An antibody Fv against the anti-sigma B factor antagonist from Verrucomicrobiota

Target sequence: MHTEATGDTLRVSGITELTAGSARDVKDEIRSRLENHVIHIDFDASALSFLDSSGLGTLISLQKLAAERQGHFRLLAPTPPAMQVLELTRLHRVFEIVP

Starting Fv, numbered sequentially along each chain: VH: QVQLPESGPRLVKPSETLSLTCSVSGEGSVSSIGFLTWIRQHPGKGLEWIGNIPDPDLTNYSPSLKTRLTISIDTSKNQFYLRLNSATAADTAVYYCARDGKQPLSGGKYIYVMAVWGQGTTVTVSS VL: DIVMTQSPLSLPVTPGEPASISCRSSQSLVGSLGLTFLDWYLQKPGQSPQLLIYLVSNRASGVPDRFSGSGSGTYFTLKISRVEAEDVGVYYCMQGLHAQDTFGQGTKVEIK

Backbone model:
């Protein structure tokens, strides 16, 4: 997992799996990297190949975290497998998705 | 079997709060995020979406009701709540709770659709 | 902001004859992976709504094969090949692609 803060935005990338075995650790690492001036989260999902209900919960928690700071959460370039999970659960409409 | 009985006062005075509880039992969606939805139906009219809760921390409300509406869930009691403040006669309706259920697709996949509905409860707002 | 429009709003039928209900959406219901998020519900007299068809053409469990759905993009059709007395009620289309679930106005099917 890679994180890069640019201004008030934290970009997160290099996550291949967001599942029961990884979702909590990913969430906790991102939370630890949110400095006070950072209000936006850009989650680069271009490497995300495995996503389950735990991973979906993490994405929602990150969205809430950004919203509490008056910022946005964006899901960037989700893979076809990740989009399938989102559409089959109808959660695709919950997120701001940037192709 | 999943059952979604709705309960709450059937008669509400104008300006008071309309409060309903939906008890969620049986097997639900595989996702911990599962959508629970409130829908109402005015006498002789069609179905109106009120709001949903995809996650305990995330609620979505109908724009026309959002200033008066609170939807919440208590996962320890498996209860799903509706509160509508400042009730008027225009809020008289049958109120349904609904939840997503798995429906099969080809290739062993599933999709979640709003497949499980409560029996509905009639709320009258009247002096 | 999506509008779902059904036609007709009232459909008197004779048992044994076919029936057809249309539903039009103001926006495409096709998701990024080609799934089309259009569902049909039936509300029989005195009952809560029940799922009839999901994703345009898939029958829910226990739904007889006389019910079929079709359509694409913004225009959809529910057909009953031979109407039975138990098919009376109000039929609703619903979109599930965009932000909030949106129902059509309903089509009341009744025996004439």
């Amino acid at each position: 997992m890679h994180t890069e803060a640019t201004g008030d935005t934290l970009r997160v990338s290099g996550i291949t799996e967001l599942t029961a075995g990884s979702a909590r650790d990913v969430k906790d690492e991102i939370r630890s990297r949110l400095e006070n001036h950072v209000i936006h989260i850009d989650f680069d999902a271009s490497a995300l190949s495995f996503l389950d209900s735990s991973g979906l919960g993490t994405l929602i928690s990150l969205q809430k975290l950004a919203a509490e700071r008056q910022g946005h959460f964006r899901l960037l370039a989700p893979t076809p497998p990740a989009m399938q999970v989102l559409e089959l659960t109808r959660l695709h409409r919950v997120f701001e998705i940037v192709p | 079997q999943v059952q979604l009985p709705e309960s709450g006062p059937r008669l509400v005075k104008p300006s008071e709060t309309l409060s309903l509880t939906c008890s969620v039992s049986g097997e639900g969606s595989v996702s911990s995020i599962g959508f629970l939805t409130w829908i109402r139906q005015h006498p002789g009219k069609g179905l109106e979406w009120i709001g949903n809760i995809p996650d305990p921390d995330l609620t979505n409300y109908s724009p026309s009701l959002k200033t008066r509406l609170t939807i919440s869930i208590d996962t320890s009691k498996n209860q799903f709540y509706l509160r509508l403040n400042s009730a008027t006669a225009a809020d008289t309706a049958v109120y349904y709770c609904a939840r997503d259920g798995k429906q099969p697709l080809s290739g062993g996949k599933y999709i979640y659709v709003m497949a499980v509905w409560g029996q509905g409860t009639t709320v009258t707002v009247s002096s | 902001d999506i509008v779902m429009t059904q036609s007709p709003l009232s459909l008197p039928v004779t048992p044994g004859e076919p029936a057809s209900i249309s539903c039009r959406s103001s926006q495409s219901l096709v998701g990024s992976l080609g799934l089309t998020f259009l569902d049909w519900y039936l509300q029989k007299p005195g009952q809560s709504p029940q799922l009839l068809i999901y994703l345009v053409s898939n029958r829910a469990s226990g739904v007889p094969d006389r019910f079929s759905g079709s359509g694409s993009g913004t225009y959809f059709t529910l057909k009953i090949s031979r109407v039975e007395a138990e098919d009376v009620g109000v039929y609703y289309c619903m979109q599930g692609l965009h932000a909030q679930d949106t129902f059509g106005q309903g089509t009341k099917v009744e025996i004439k």

All structures and outcomes here come from computation, and none has been measured in an experiment.

1. Light-chain L55S is predicted to leave affinity about where it is, so the starting Fv remains the template, the best design so far. Leu55, in CDR-L2, only grazes target Arg90, and serine makes no steady contact. Elsewhere, heavy-chain Lys109 gains a hydrogen bond to target Gln84, while light-chain Phe37 stops packing against target Arg90 and His92. The leucine appears dispensable.

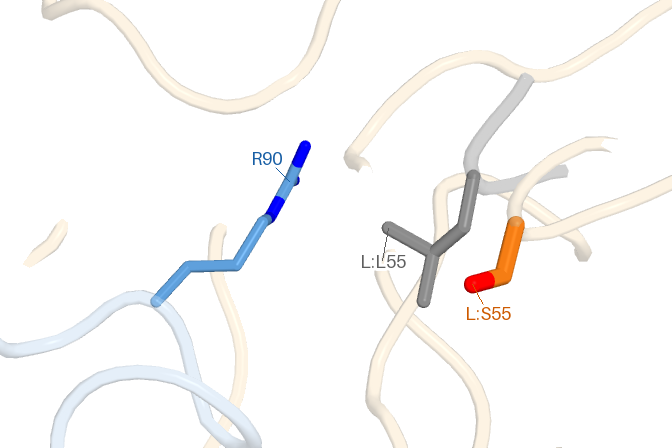
Light-chain L55S near target Arg90, with the old side chain gray, the new one orange and target residues blue. Dashes in these pictures mark polar contacts in a single prediction; the text counts only contacts that most of the models share.

2. For modelled binding, heavy-chain Y112A is beneficial, and this mutant becomes the template. Either residue at this CDR-H3 position hydrogen-bonds backbone to backbone with target Leu88, rests against Thr89 and makes a backbone hydrogen bond to Arg90. Light-chain Leu33 also picks up target Glu87. Since the contacts survive without the ring, the main chain probably does the work, and alanine may let it settle more easily.

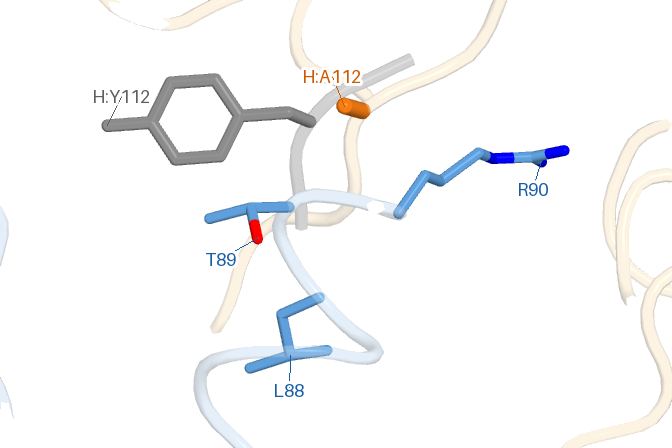
Heavy-chain Y112A with target Leu88, Thr89 and Arg90.

3. Set against the template, light-chain L55Y is computed to bind far worse. The leucine's glancing contact with target Arg90 gives way to a complex that cannot be modelled reliably. Given that serine is tolerated, I would guess this position has little room for an aromatic ring.

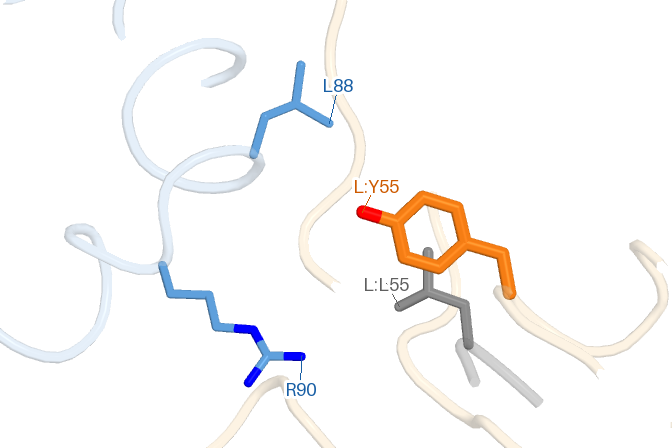
Light-chain L55Y with target Leu88 and Arg90.

4. Light-chain D101S sharply weakens predicted affinity. Asp101, in CDR-L3, forms a salt bridge with target Arg93, and serine reduces it to a hydrogen bond. The arginine still has a partner, so the missing negative charge is the likely cost.

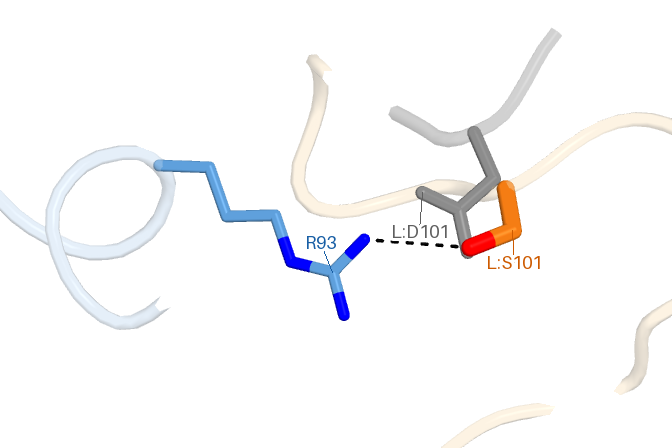
Light-chain D101S with target Arg93.

5. Light-chain G96Y is harmful to computed binding. Tyrosine keeps this CDR-L3 glycine's backbone hydrogen bond to target His92, adds one to Arg93 and lies against Arg90. Heavy-chain Asp100 and Lys109 gain contacts too, but heavy-chain Ile33 loses target Ser53 and light-chain Leu33 loses target Glu87. Accommodating the ring may disturb the wider fit more than the additions repay.

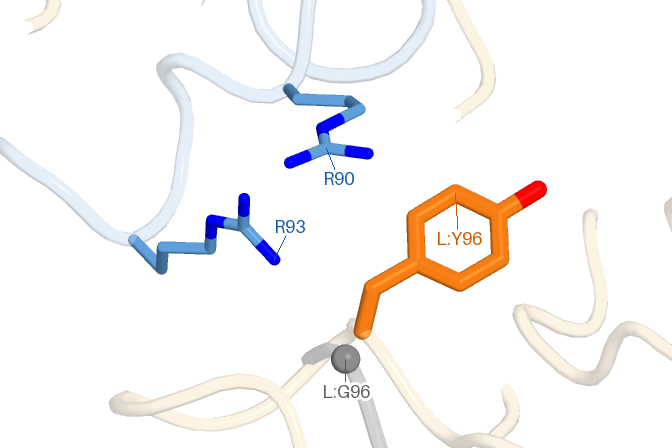
Light-chain G96Y with target Arg90 and Arg93.

6. The light-chain L97M mutant is predicted to bind better and takes over as the template. In the preceding template, Leu97 of CDR-L3 holds target His92 only by a backbone hydrogen bond. Methionine keeps that bond and also packs against the histidine, plausibly because its flexible, unbranched side chain adapts better to the ring.

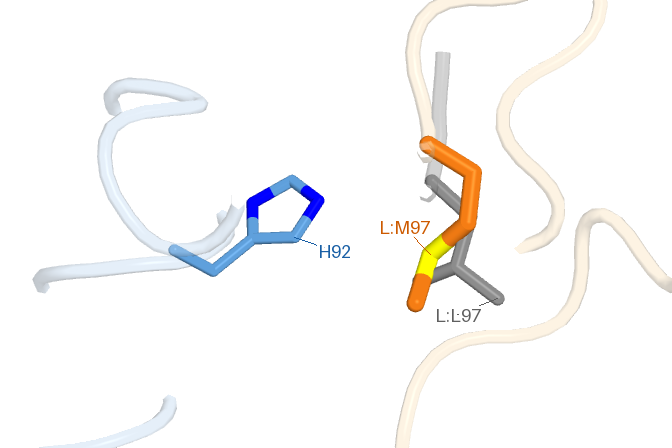
Light-chain L97M with target His92.

7. Light-chain L35N is expected to weaken affinity greatly. Leu35, in CDR-L1, merely brushes target Glu87 and Leu88, yet with asparagine no dependable binding mode emerges. Such light contacts do not explain the loss; perhaps the leucine supports the loop's shape in a way a polar amide cannot.

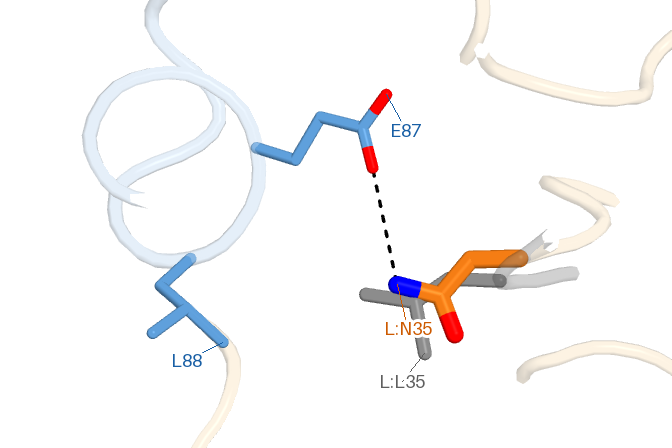
Light-chain L35N with target Glu87 and Leu88.

8. For predicted binding, heavy-chain D100L is detrimental. Aspartate and leucine alike make only marginal contact with target Thr89 from CDR-H3, so the added hydrophobicity buys no real packing. Light-chain Gly96 gains a backbone hydrogen bond to target His92, while heavy-chain Phe35 loses target Arg90. The cost may be indirect.

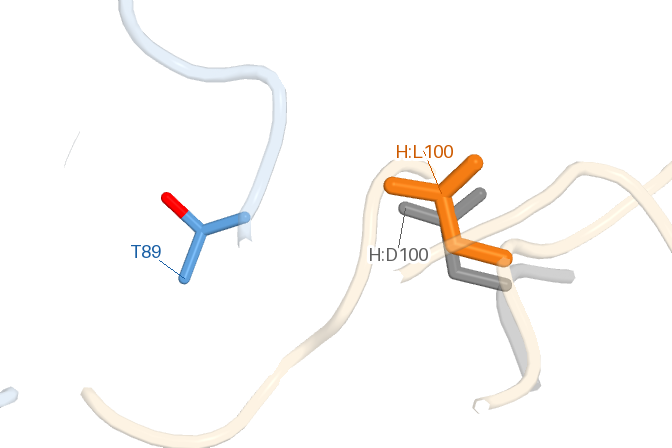
Heavy-chain D100L with target Thr89.

9. Compared with the template, heavy-chain D57P is modelled as a weaker binder. Asp57, in CDR-H2, lies against target Lys64 and forms a salt bridge with it, whereas proline manages only a backbone hydrogen bond. Nearby, heavy-chain Pro56 and Leu58 gain target Gly57 and Lys64 respectively, and heavy-chain Asp55 loses target Ile60. The new packing apparently cannot replace the charge pair, and proline may also constrain the loop.

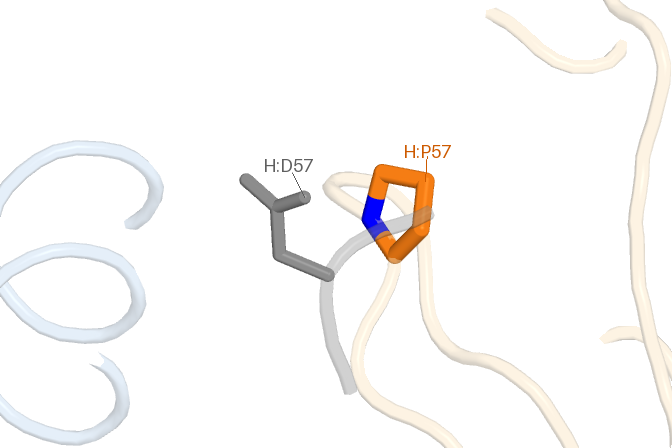
Heavy-chain D57P, with the old binder laid onto the new pose and no target residue close enough to draw.

10. Heavy-chain I111M leaves predicted affinity essentially unchanged and is not carried forward. Methionine preserves this CDR-H3 isoleucine's packing against target Leu88 and also reaches Arg90. Either hydrophobic side chain seems adequate for covering the leucine.

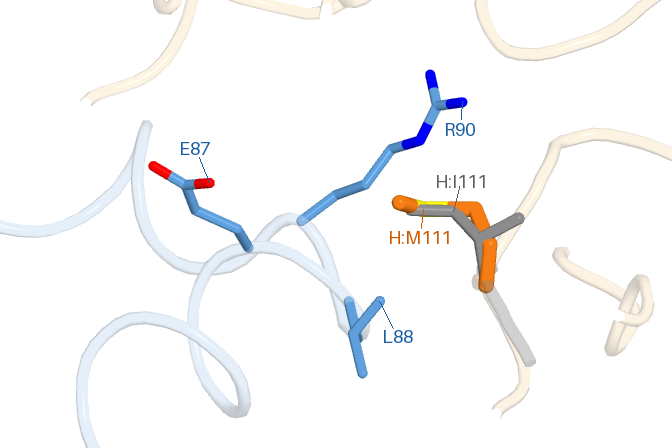
Heavy-chain I111M with target Glu87, Leu88 and Arg90.

11. Heavy-chain P54F benefits computed binding and gives us a new template. Pro54, in CDR-H2, only skims target Leu91 and Val94, while phenylalanine packs against Ile60 and Leu91. Heavy-chain Phe35 gives up target Arg90 and Val94, and heavy-chain Asp55 gives up target Ile60. The ring probably outweighs those losses by filling a hydrophobic patch between target helices that proline leaves poorly covered.

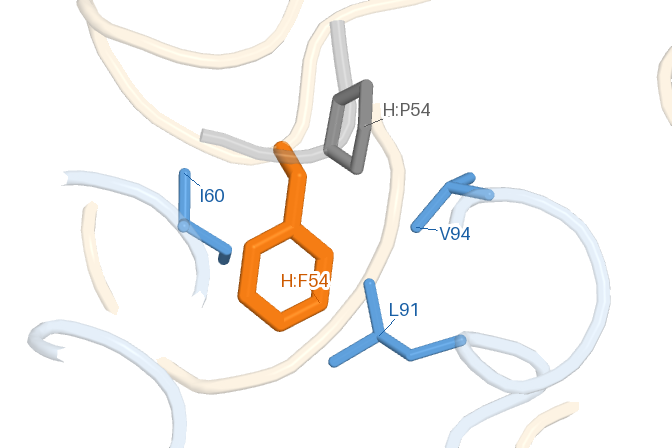
Heavy-chain P54F with target Ile60, Leu91 and Val94.

12. The heavy-chain I33Y mutant is predicted to bind far worse than the template. Ile33, in CDR-H1, sits against target Ser53 and Thr89, and with tyrosine the Fv cannot be placed with confidence. The ring may be too large for that space, though there is no trustworthy structure to confirm it.

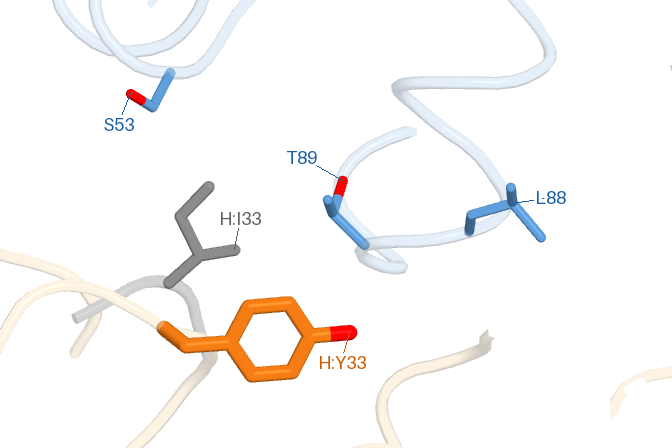
Heavy-chain I33Y laid onto the earlier design's pose, with target Ser53, Leu88 and Thr89.

13. Light-chain S32N severely weakens modelled affinity. Ser32, in CDR-L1, hydrogen-bonds to target Glu87 through both backbone and side chain, while the asparagine mutant has no reliable pose. Asparagine can donate hydrogen bonds too, so the serine's short reach and geometry are probably what suit this site.

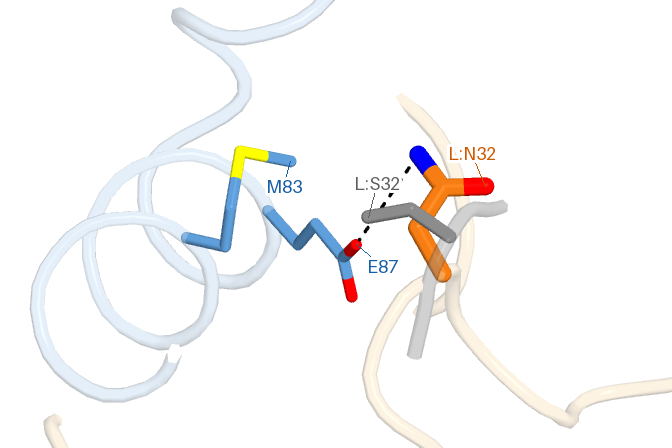
Light-chain S32N with target Met83 and Glu87.

14. For predicted binding, light-chain F37Y is very harmful. Phe37, in CDR-L1, nestles against target Glu87, Arg90 and His92. Tyrosine hydrogen-bonds to His92 and packs against it and Arg93, and the pose shifts. Heavy-chain Phe35 and Phe54 gain contacts, but heavy-chain Ile33, Lys109 and Ile111 lose target Ser53, Gln84 and Leu88 respectively. The added hydroxyl seems to fit only at the expense of the surrounding interface.

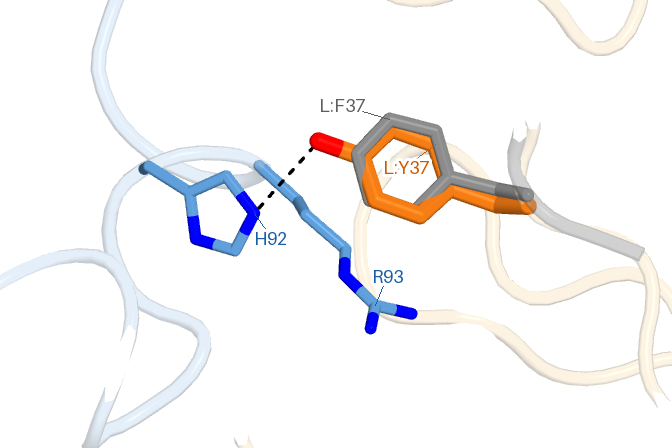
Light-chain F37Y, with the old binder laid onto the new pose and target His92 and Arg93 drawn.

15. Against the template, heavy-chain L58T is computed to bind much worse. Leu58, in CDR-H2, spans target Ile60 and Val94, but threonine reaches only Val94, which heavy-chain Phe35 now contacts as well. A shorter, more polar side chain presumably leaves this hydrophobic patch underfilled.

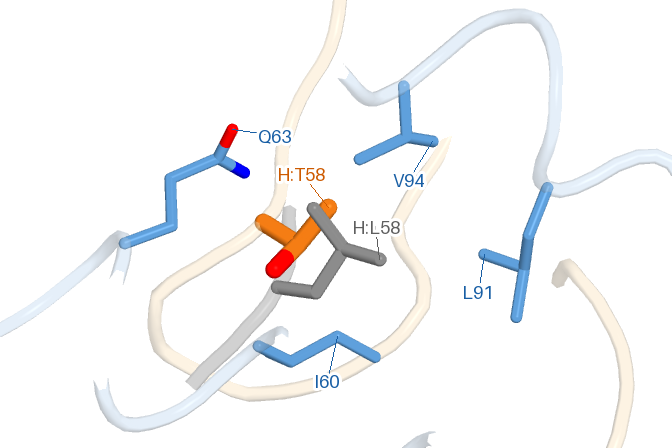
Heavy-chain L58T with target Ile60, Gln63, Leu91 and Val94.

16. Heavy-chain A112Y, which restores the original residue, greatly weakens predicted affinity. Alanine's contacts with target Leu88, Thr89 and Arg90 give way to an uncertain pose. This agrees in direction with mutant 2, but tyrosine made those same contacts in the starting Fv. It may be less compatible with light-chain Met97 and heavy-chain Phe54, though the contacts do not explain the size of the drop.

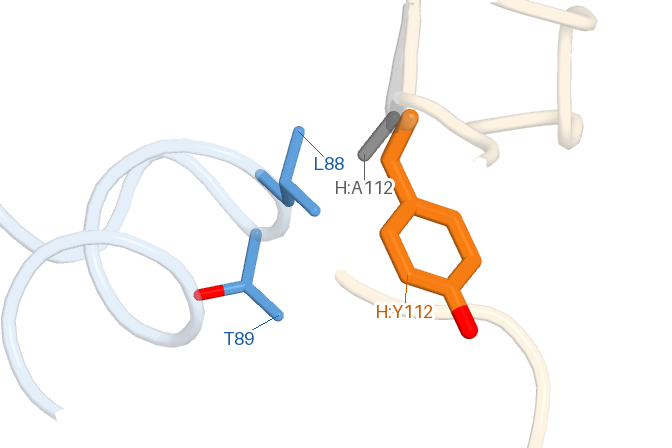
Heavy-chain A112Y laid onto the earlier design's pose, with target Leu88 and Thr89.

The best design is mutant 11, which carries heavy-chain P54F + Y112A and light-chain L97M. It is predicted to bind far better than the starting Fv, with a confidently modelled interface.

Final sequence: VH: QVQLPESGPRLVKPSETLSLTCSVSGEGSVSSIGFLTWIRQHPGKGLEWIGNIFDPDLTNYSPSLKTRLTISIDTSKNQFYLRLNSATAADTAVYYCARDGKQPLSGGKYIAVMAVWGQGTTVTVSS VL: DIVMTQSPLSLPVTPGEPASISCRSSQSLVGSLGLTFLDWYLQKPGQSPQLLIYLVSNRASGVPDRFSGSGSGTYFTLKISRVEAEDVGVYYCMQGMHAQDTFGQGTKVEIK

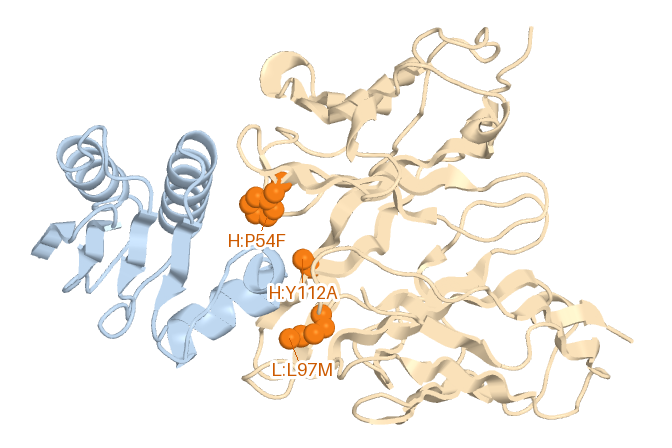
The final complex, with the target pale blue, the binder pale orange and the side chains that differ from the start as orange spheres.

For this target, the predictions favor a binder that covers the hydrophobic patch of Ile60, Leu91 and Val94 with substantial nonpolar side chains, here heavy-chain Phe54 and Leu58. They favor acidic partners for its basic residues: heavy-chain Asp57 for target Lys64 and light-chain Asp101 for target Arg93. Light-chain Asp39 pairs similarly with target Arg90, although no substitution tests it.

Along the target's stretch from Glu87 to His92, close fit appears to matter most. The predictions prefer a small residue at heavy-chain 112, whose backbone bonds to the target, with isoleucine or methionine at heavy-chain 111 and a compact isoleucine at heavy-chain 33. They also favor light-chain Ser32 for target Glu87, and light-chain Phe37 and Met97 against target His92.

They argue against tyrosine at heavy-chain 33 and 112 or light-chain 37, 55 and 96, against removing the salt bridges, and against polar replacements for heavy-chain Leu58 or light-chain Leu35. Even residues with little target contact, such as that light-chain leucine and heavy-chain Asp100, can be costly to change, and an added contact is no guarantee of better predicted binding.